Target, an Rpn family recombination-promoting nuclease/putative transposase from Bacillaceae: MTKEYLDLKMDFMFKQLFGHPSRKNITIAFLNDLLNRKGQDRIVDVRYENTERIKSDPDGKTGLLDILVYTSNHERINIEIQVGNQHNMTERVLYYWAKLFFSPLASGQNDTELVPTIMISILNYPLFPHQNDRFHNSFHIYEDLDFYMWGSHLEFHTFDLTKFSQVKVETI

Starting binder, a nanobody: QLQLVESGGGLVQAGGSLRLSCTASGSTFLMGWFRQGPGKEREFVAVIFTGTGSTYYVDSVKGRFTISRDNAKNTLYLQMNSLKSEDTAVYYCAAVSPSNLGKGYWGKGTRVTVSS

Predicted structure:
């Protein structure tokens, strides 16, 4: 049985949606939608990992939601909802990406195995206020002139909730 | 600040249908339905993520209940079909506001009674 530790200082609703291992299908659905994963690329299963041992922050602030999973696509994904962080968020994401990227996998896999590590940040403020008005931005390492990828091991996503009114929501 | 007002509850015979509505006073990041049966804890029923439109349901209602949202009216719906006596509960609308991500907002609830 996969150990799962969610230190959610969240209200009851968030704990009911994301804080119980028996509801991992909610997390799977959320990840597939945020990352626009379809067909063969869909995540079909996840294993929760403990973020507290890896992301201990001397500033004492944790996200409102902070979930770390290893997926059926053999990748590590961190989802974090942050409120009121006005300092160094781009450096914070890079710092924790590095800590997660080099941390041993909880399943006992070889410590030298490096897997794609994806950082998802859901924010209520614009991280790059002068670049564009999009709700969703994604970041990879690209060659500077011809934009071919260095590799897939670093991938950042931001979801800017201040742009939420500009998102078209498809109803069922 | 976010206010949620439910409607549509009532008395229905087993096998019947009801449609619940919930109108939100402002923008939402996600919305959902929870329910509390007699002597039980409040439990998850269904959720819709407002930005992506994706939905998820507790297993006991899959195939019978449908969650949907009308963006123009800022209104959440729960279509409940093939109702069973165990669906008897007070149904609560819940939401998260983009402006206050740490707080879940709740409506007052609407009662659904399924008689055999």
């Amino acid at each position: 049985m996969t150990k799962e530790y969610l230190d959610l200082k969240m209200d009851f609703m968030f704990k009911q949606l994301f804080g119980h291992p028996s509801r991992k299908n909610i997390t799977i659905a959320f990840l597939n939608d945020l990352l626009n994963r379809k067909g063969q690329d869909r995540i079909v299963d996840v294993r929760y990992e403990n973020t507290e041992r890896i992301k201990s922050d001397p500033d004492g602030k944790t996200g409102l939601l902070d979930i770390l999973v290893y997926t059926s696509n053999h990748e590590r994904i961190n989802i974090e909802i942050q409120v009121g962080n006005q300092h160094n968020m781009t450096e914070r994401v890079l710092y924790y990406w590095a800590k997660l990227f080099f941390s041993p996998l909880a399943s006992g896999q070889n410590d030298t195995e490096l897997v794609p590590t994806i950082m998802i940040s859901i924010l209520n403020y614009p991280l790059f206020p002068h670049q564009n008005d999009r709700f969703h931005n994604s970041f990879h390492i690209y060659e500077d002139l011809d934009f071919y990828m260095w590799g897939s091991h670093l991938e950042f996503h931001t979801f800017d909730l201040t742009k939420f009114s500009q998102v078209k929501v498809e109803t069922i | 600040q976010l206010q949620l007002v439910e409607s549509g509850g009532g008395l229905v015979q087993a096998g019947g249908s009801l449609r619940l509505s919930c109108t939100a006073s402002g923008s939402t990041f996600l919305m959902g339905w929870f329910r509390q049966g007699p002597g039980k804890e409040r439990e998850f029923v269904a959720v819709i993520f407002t930005g992506t439109g994706s939905t998820y349901y507790v297993d006991s209602v899959k195939g019978r209940f449908t969650i949907s949202r009308d963006n123009a009216k800022n209104t959440l719906y729960l279509q409940m079909n093939s109702l069973k006596s165990e669906d008897t509960a007070v149904y609560y609308c819940a939401a998260v506001s983009p402006s206050n991500l740490g707080k879940g907002y709740w409506g007052k609830g609407t009662r659904v009674t399924v008689s055999s």

The site is largely helical. The target's Met13, Phe14, Leu17, Phe30, Leu161 and Phe164 offer hydrophobic surface, alongside its polar Asn25, Asp33 and Gln166. Numbering is sequential along each chain, with no antibody scheme. All structures and outcomes here are computed predictions, untested by experiment.

Round 1 tries p.Tyr56Arg. The binder's Tyr56 rests against target Asn25 and Ile26. Should the binder carry this replacement, its affinity is predicted to fall. No reliable binding arrangement emerges; a long, charged side chain may suit this helical patch poorly. The starting design remains the current lead.

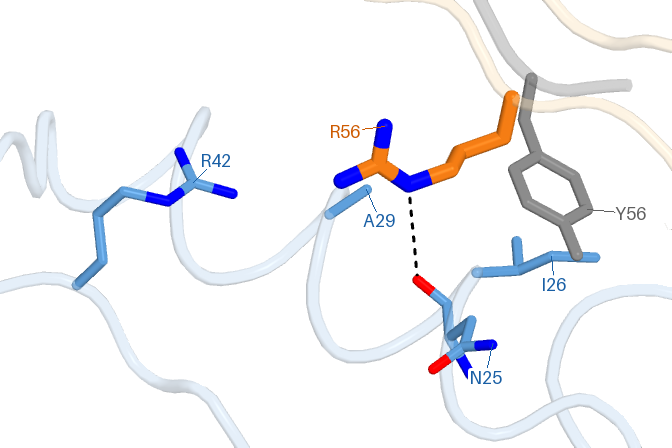
The p.Tyr56Arg replacement, old side chain gray and new orange, with target Asn25, Ile26, Ala29 and Arg42 in blue. Here and below, any dashes link polar atoms that lie close in one sampled model; some don't hold up in repeat predictions, and the text doesn't count them.

Round 2 tries p.Ser27Gln/p.Thr50His/p.Thr52Val. Binder Ser27 has no stable partner, Thr50 touches target Phe164, and Thr52 touches target Asp33. Here's my read: probably a gain in predicted affinity. Gln27 reaches target Ser165, His50 keeps Phe164, and Val52 lies against target Asp33 and Asn36. The binder's backbone at 51 and 52 now hydrogen-bonds to Asp33. Better engagement of that carboxylate may help, though no replacement is isolated. All three carry forward.

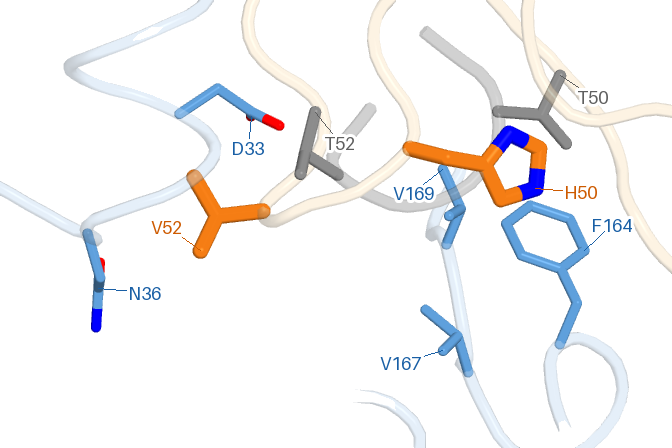
The p.Thr50His/p.Thr52Val replacements with target Asp33, Asn36 and Phe164.

Round 3 tries p.Gly102Gln. The glycine only grazes target Asp11, Leu64 and Val83. Predicted binding, given this replacement, rises. Gln102 settles against Leu64 and Val83, so its methylene groups plausibly cover hydrophobic surface that glycine leaves bare. It joins the current lead.

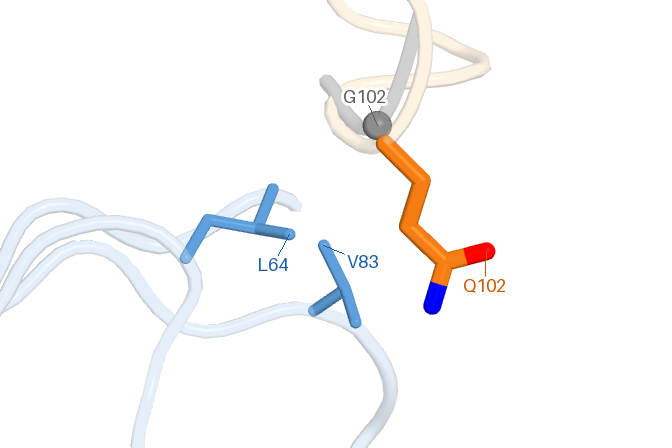
The p.Gly102Gln replacement with target Leu64 and Val83.

Round 4 tries p.Thr55Ala, at a position without lasting target contact. Should the binder carry it, affinity is expected to fall. Ala55 finds no partner either, while binder Val52 loses target Asn36 and Gln27 touches target Ser165. These shifts do not clearly explain the result. Thr55 stays.

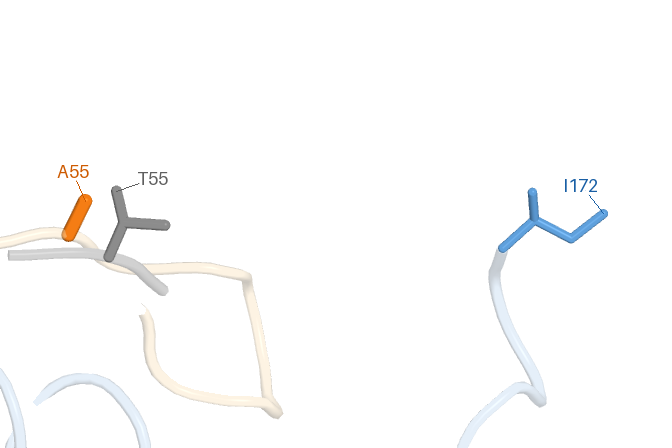
The p.Thr55Ala replacement with target Ile172.

Round 5 tries p.Gly51Asn/p.Ala94Phe/p.Leu101Ile. Binder Gly51 bonds through its backbone to target Asp33, Ala94 touches target Met13, and Leu101 meets target Asn124 and Leu161. My read: probably a gain in computed affinity. Asn51 adds hydrogen bonds to the target backbone at Asp33 and Leu34, Phe94 spans target Met13 and Leu17, and Ile101 meets target Leu64, Ile81 and Leu161. Polar anchoring and fuller hydrophobic packing could both contribute. All three are kept.

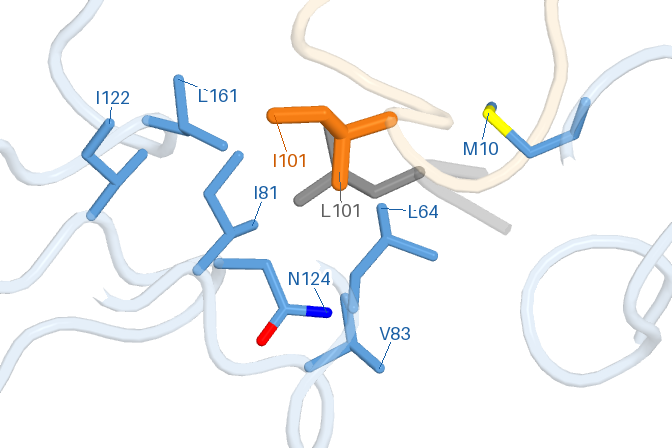
The p.Leu101Ile replacement with target Leu64, Ile81, Asn124 and Leu161.

Round 6 tries p.Tyr56Thr. The tyrosine still lies on target Asn25 and Ile26. Modelled binding, given threonine, rises. Thr56 keeps both contacts, adds target Ala29 and hydrogen-bonds to Asn25. A compact side chain bearing both a hydroxyl and a methyl seems to fit this partly polar patch. It enters the current lead.

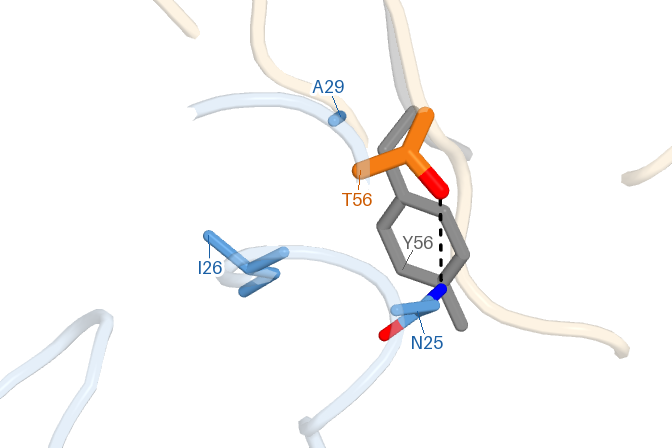
The p.Tyr56Thr replacement with target Asn25, Ile26 and Ala29.

Round 7 tries p.Thr56Leu, exchanging the threonine that contacts target Asn25, Ile26 and Ala29. Should the binder carry leucine here, its predicted affinity falls steeply. Leu56 still touches Asn25 and Ile26 but loses Ala29 and the hydrogen bond. Bonds from binder Ser54 to the target's Asp33 backbone and from binder Tyr57 to Asn25 also vanish, suggesting that leucine's shape displaces the neighboring segment. Thr56 stays.

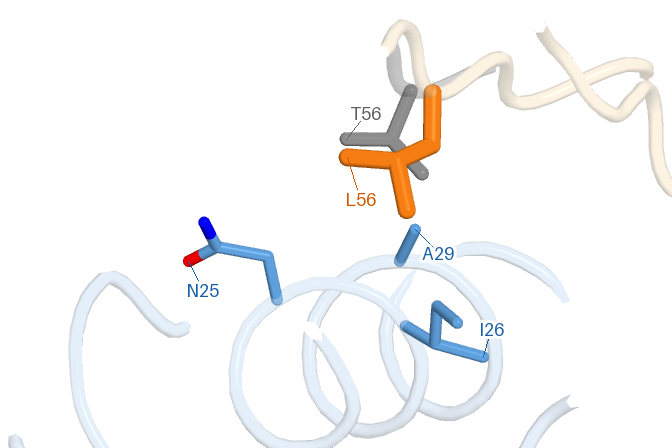
The p.Thr56Leu replacement with target Asn25, Ile26 and Ala29.

Round 8 tries p.Gln27Ser/p.His50Ser/p.Thr56Tyr. Binder Gln27 now touches target Phe164 and Gln166, bonding to the latter's backbone. His50 also meets Phe164, and Thr56 bonds to target Asn25. Here's my read: probably a loss in modelled affinity. Ser27 keeps only a packing contact with Gln166, Ser50 still meets Phe164, and Tyr56 covers threonine's patch without its hydrogen bond. Round 6 makes tyrosine a likely contributor, though the serines may share the cost. None is kept.

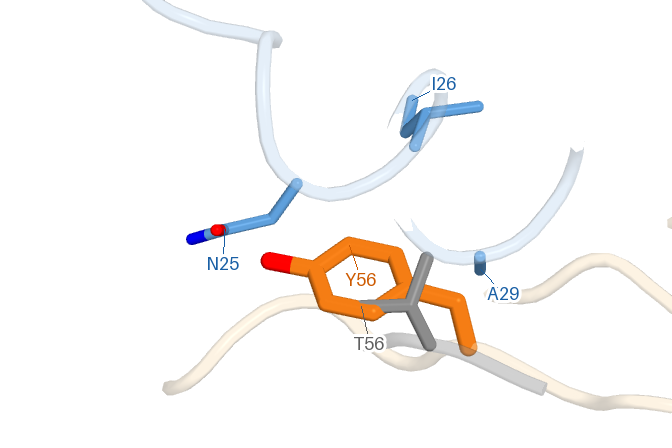
The p.Thr56Tyr replacement with target Asn25, Ile26 and Ala29.

Round 9 tries p.Phe49Tyr/p.His50Thr/p.Gly104Ala. Binder Phe49 sits among target Phe18, Ala29, Phe30 and Asp33, His50 meets target Phe164, and Gly104 brushes target Asp11 and Met13. Predicted binding, given this set, drops sharply. The complex cannot be modelled with confidence. Burying a hydroxyl in a mostly nonpolar pocket is one possible cause, and the current lead stands.

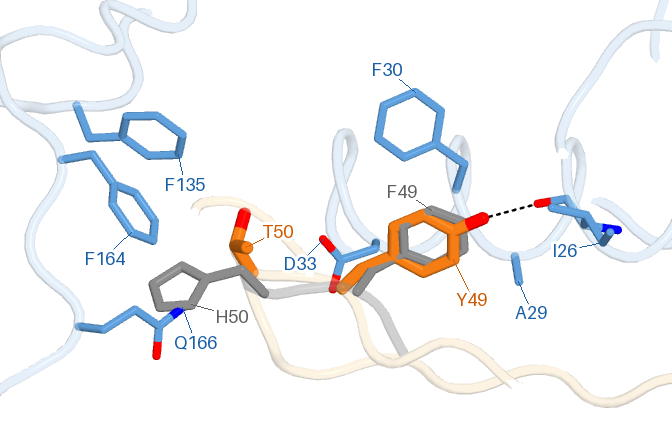
The p.Phe49Tyr/p.His50Thr replacements with target Ala29, Phe30, Asp33 and Phe164.

Round 10 tries p.Lys103Asn. The lysine only skims target Asp11. Should the binder carry asparagine, affinity is expected to hold steady. Asn103 is equally peripheral. Binder Thr56 and Tyr57 lose their hydrogen bonds to target Asn25, which suggests those bonds alone do not explain threonine's advantage. Lys103 stays.

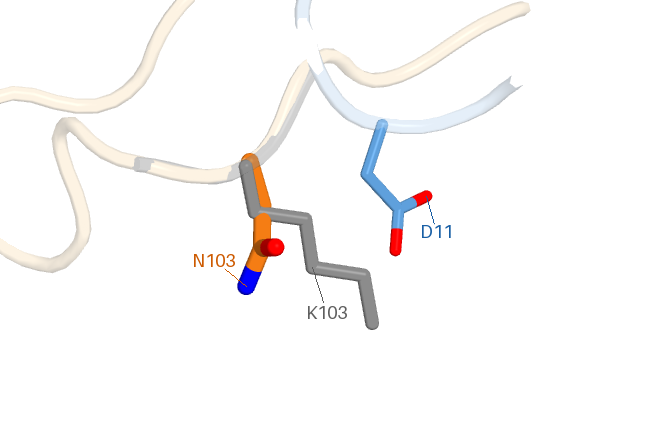
The p.Lys103Asn replacement with target Asp11.

Round 11 tries p.Val52Leu. The valine touches target Asp33 and Asn36, and its backbone bonds to Asp33. My read: probably no real difference in predicted affinity. Leu52 preserves these contacts and reaches target Lys38, but binder Ser54, Thr56 and Tyr57 lose hydrogen bonds, perhaps offsetting the added packing. Val52 stays.

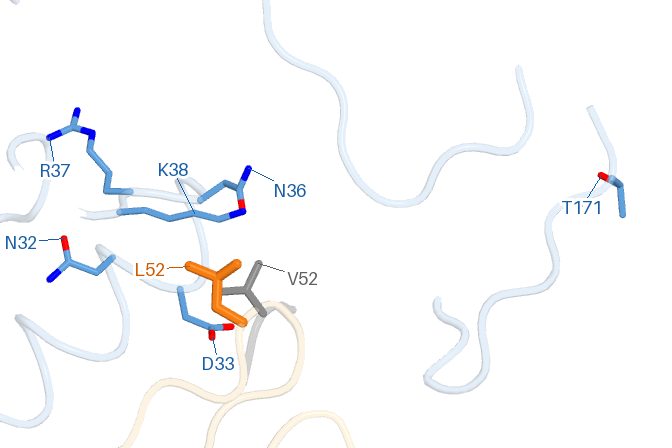
The p.Val52Leu replacement with target Asp33, Asn36 and Lys38.

Round 12 tries p.Gly26Glu. The glycine makes glancing contact with target Gln166. Computed binding, given glutamate, stays level. Glu26 has no consistent partner and probably faces solvent. The current lead is unchanged.

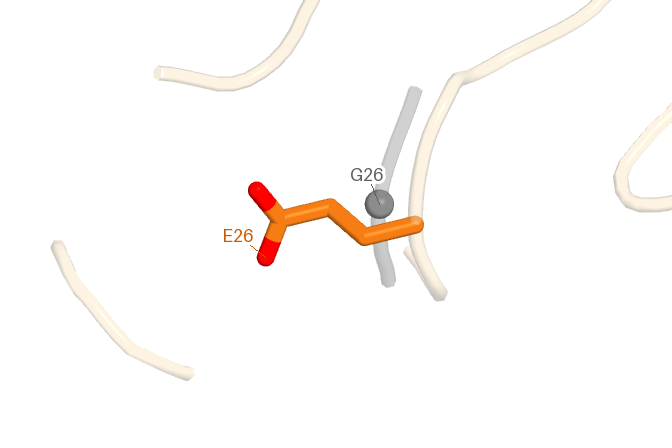
The p.Gly26Glu replacement, with no target residue near enough to draw.

Round 13 tries p.Phe29Thr/p.Phe49Arg/p.Phe94Asp. Binder Phe29 nestles among target Phe14, Phe30, Phe135, Leu161 and Phe164. Phe49 occupies its pocket by target Phe18, and Phe94 covers target Met13 and Leu17. Should the binder carry all three, predicted affinity plunges. No dependable complex results. Trading aromatic rings for polar or charged groups likely strips away hydrophobic packing, though the individual costs are unknown. The phenylalanines stay.

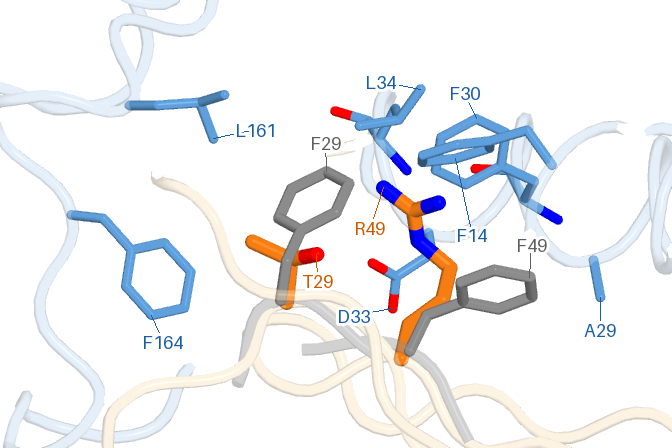
The p.Phe29Thr/p.Phe49Arg replacements, overlaid on the earlier design's pose, with target Phe14, Phe30, Asp33 and Phe164.

Round 14 tries p.Pro98Lys/p.Gly104Arg/p.Tyr105Val. Binder Pro98 leans on target Leu161 and Phe164, Gly104 brushes target Asp11 and Met13, and Tyr105 grazes the same methionine. Here's my read: probably a large loss in computed affinity. The binder's placement becomes uncertain. New charges beside hydrophobic surface, or a loop reshaped without its proline and glycine, could be responsible. The set is dropped.

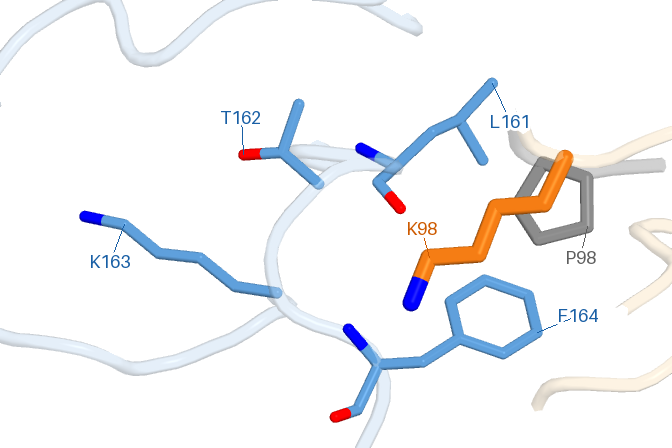
The p.Pro98Lys replacement with target Leu161, Thr162, Lys163 and Phe164.

Round 15 tries p.Phe49Tyr/p.His50Thr/p.Asn51Gly. Binder Phe49 sits beside target Phe18 and Phe30, His50 touches target Phe164, and Asn51 bonds to target Asp33. Modelled binding, given these replacements, drops sharply. There is no trustworthy arrangement to inspect. Thr50 and Gly51 both occur in the starting design, so Tyr49, shared with round 9, is the main suspect, although it is never tested alone. None carries forward.

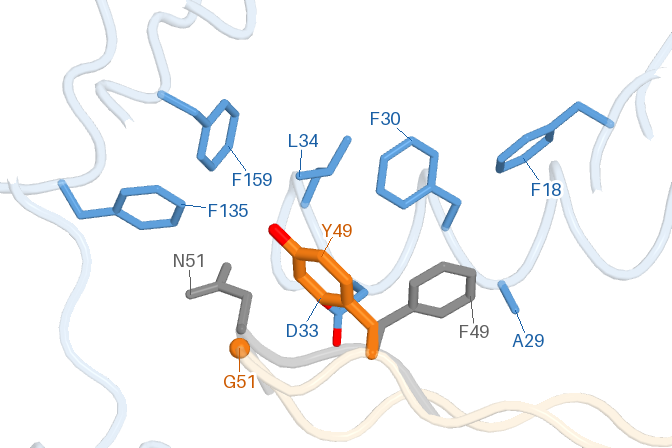
The p.Phe49Tyr/p.Asn51Gly replacements, overlaid on the earlier design's pose, with target Phe18, Phe30, Asp33 and Leu34.

The best design is the lead from round 6, carrying p.Ser27Gln/p.Thr50His/p.Gly51Asn/p.Thr52Val/p.Tyr56Thr/p.Ala94Phe/p.Leu101Ile/p.Gly102Gln. It is predicted to bind far better than the start, with a confidently modelled interface.

Its sequence: QLQLVESGGGLVQAGGSLRLSCTASGQTFLMGWFRQGPGKEREFVAVIFHNVGSTTYVDSVKGRFTISRDNAKNTLYLQMNSLKSEDTAVYYCFAVSPSNIQKGYWGKGTRVTVSS

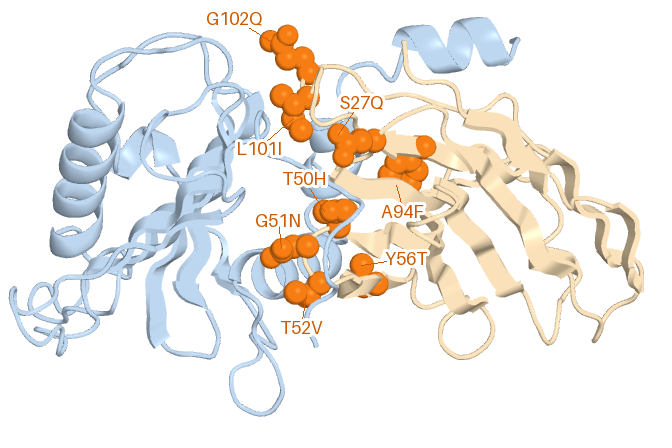
The whole final complex, target pale blue and binder pale orange, with side chains that differ from the start as orange spheres.

The predictions favor a hydrophobic center with polar anchors around it. Binder Phe29 and Phe49 meet the aromatic cluster around target Phe30, and Phe94 covers target Met13 and Leu17. Binder Pro98 and Ile101 contact target Leu161, while Gln102 reaches target Leu64 and Val83. Binder residues 51 to 54 hydrogen-bond to target Asp33, Gln27 bonds to target Gln166, and position 56 does best with compact, polar threonine. Of the retained replacements, only Gln102 and Thr56 show a benefit on their own.

The predictions disfavor arginine, leucine or tyrosine at binder position 56 and alanine at 55. They also disfavor combinations that put hydroxyls or charges into the aromatic center, or positive charges at 98 and 104. Binder Glu26, Leu52 and Asn103 are tolerated but bring no predicted gain.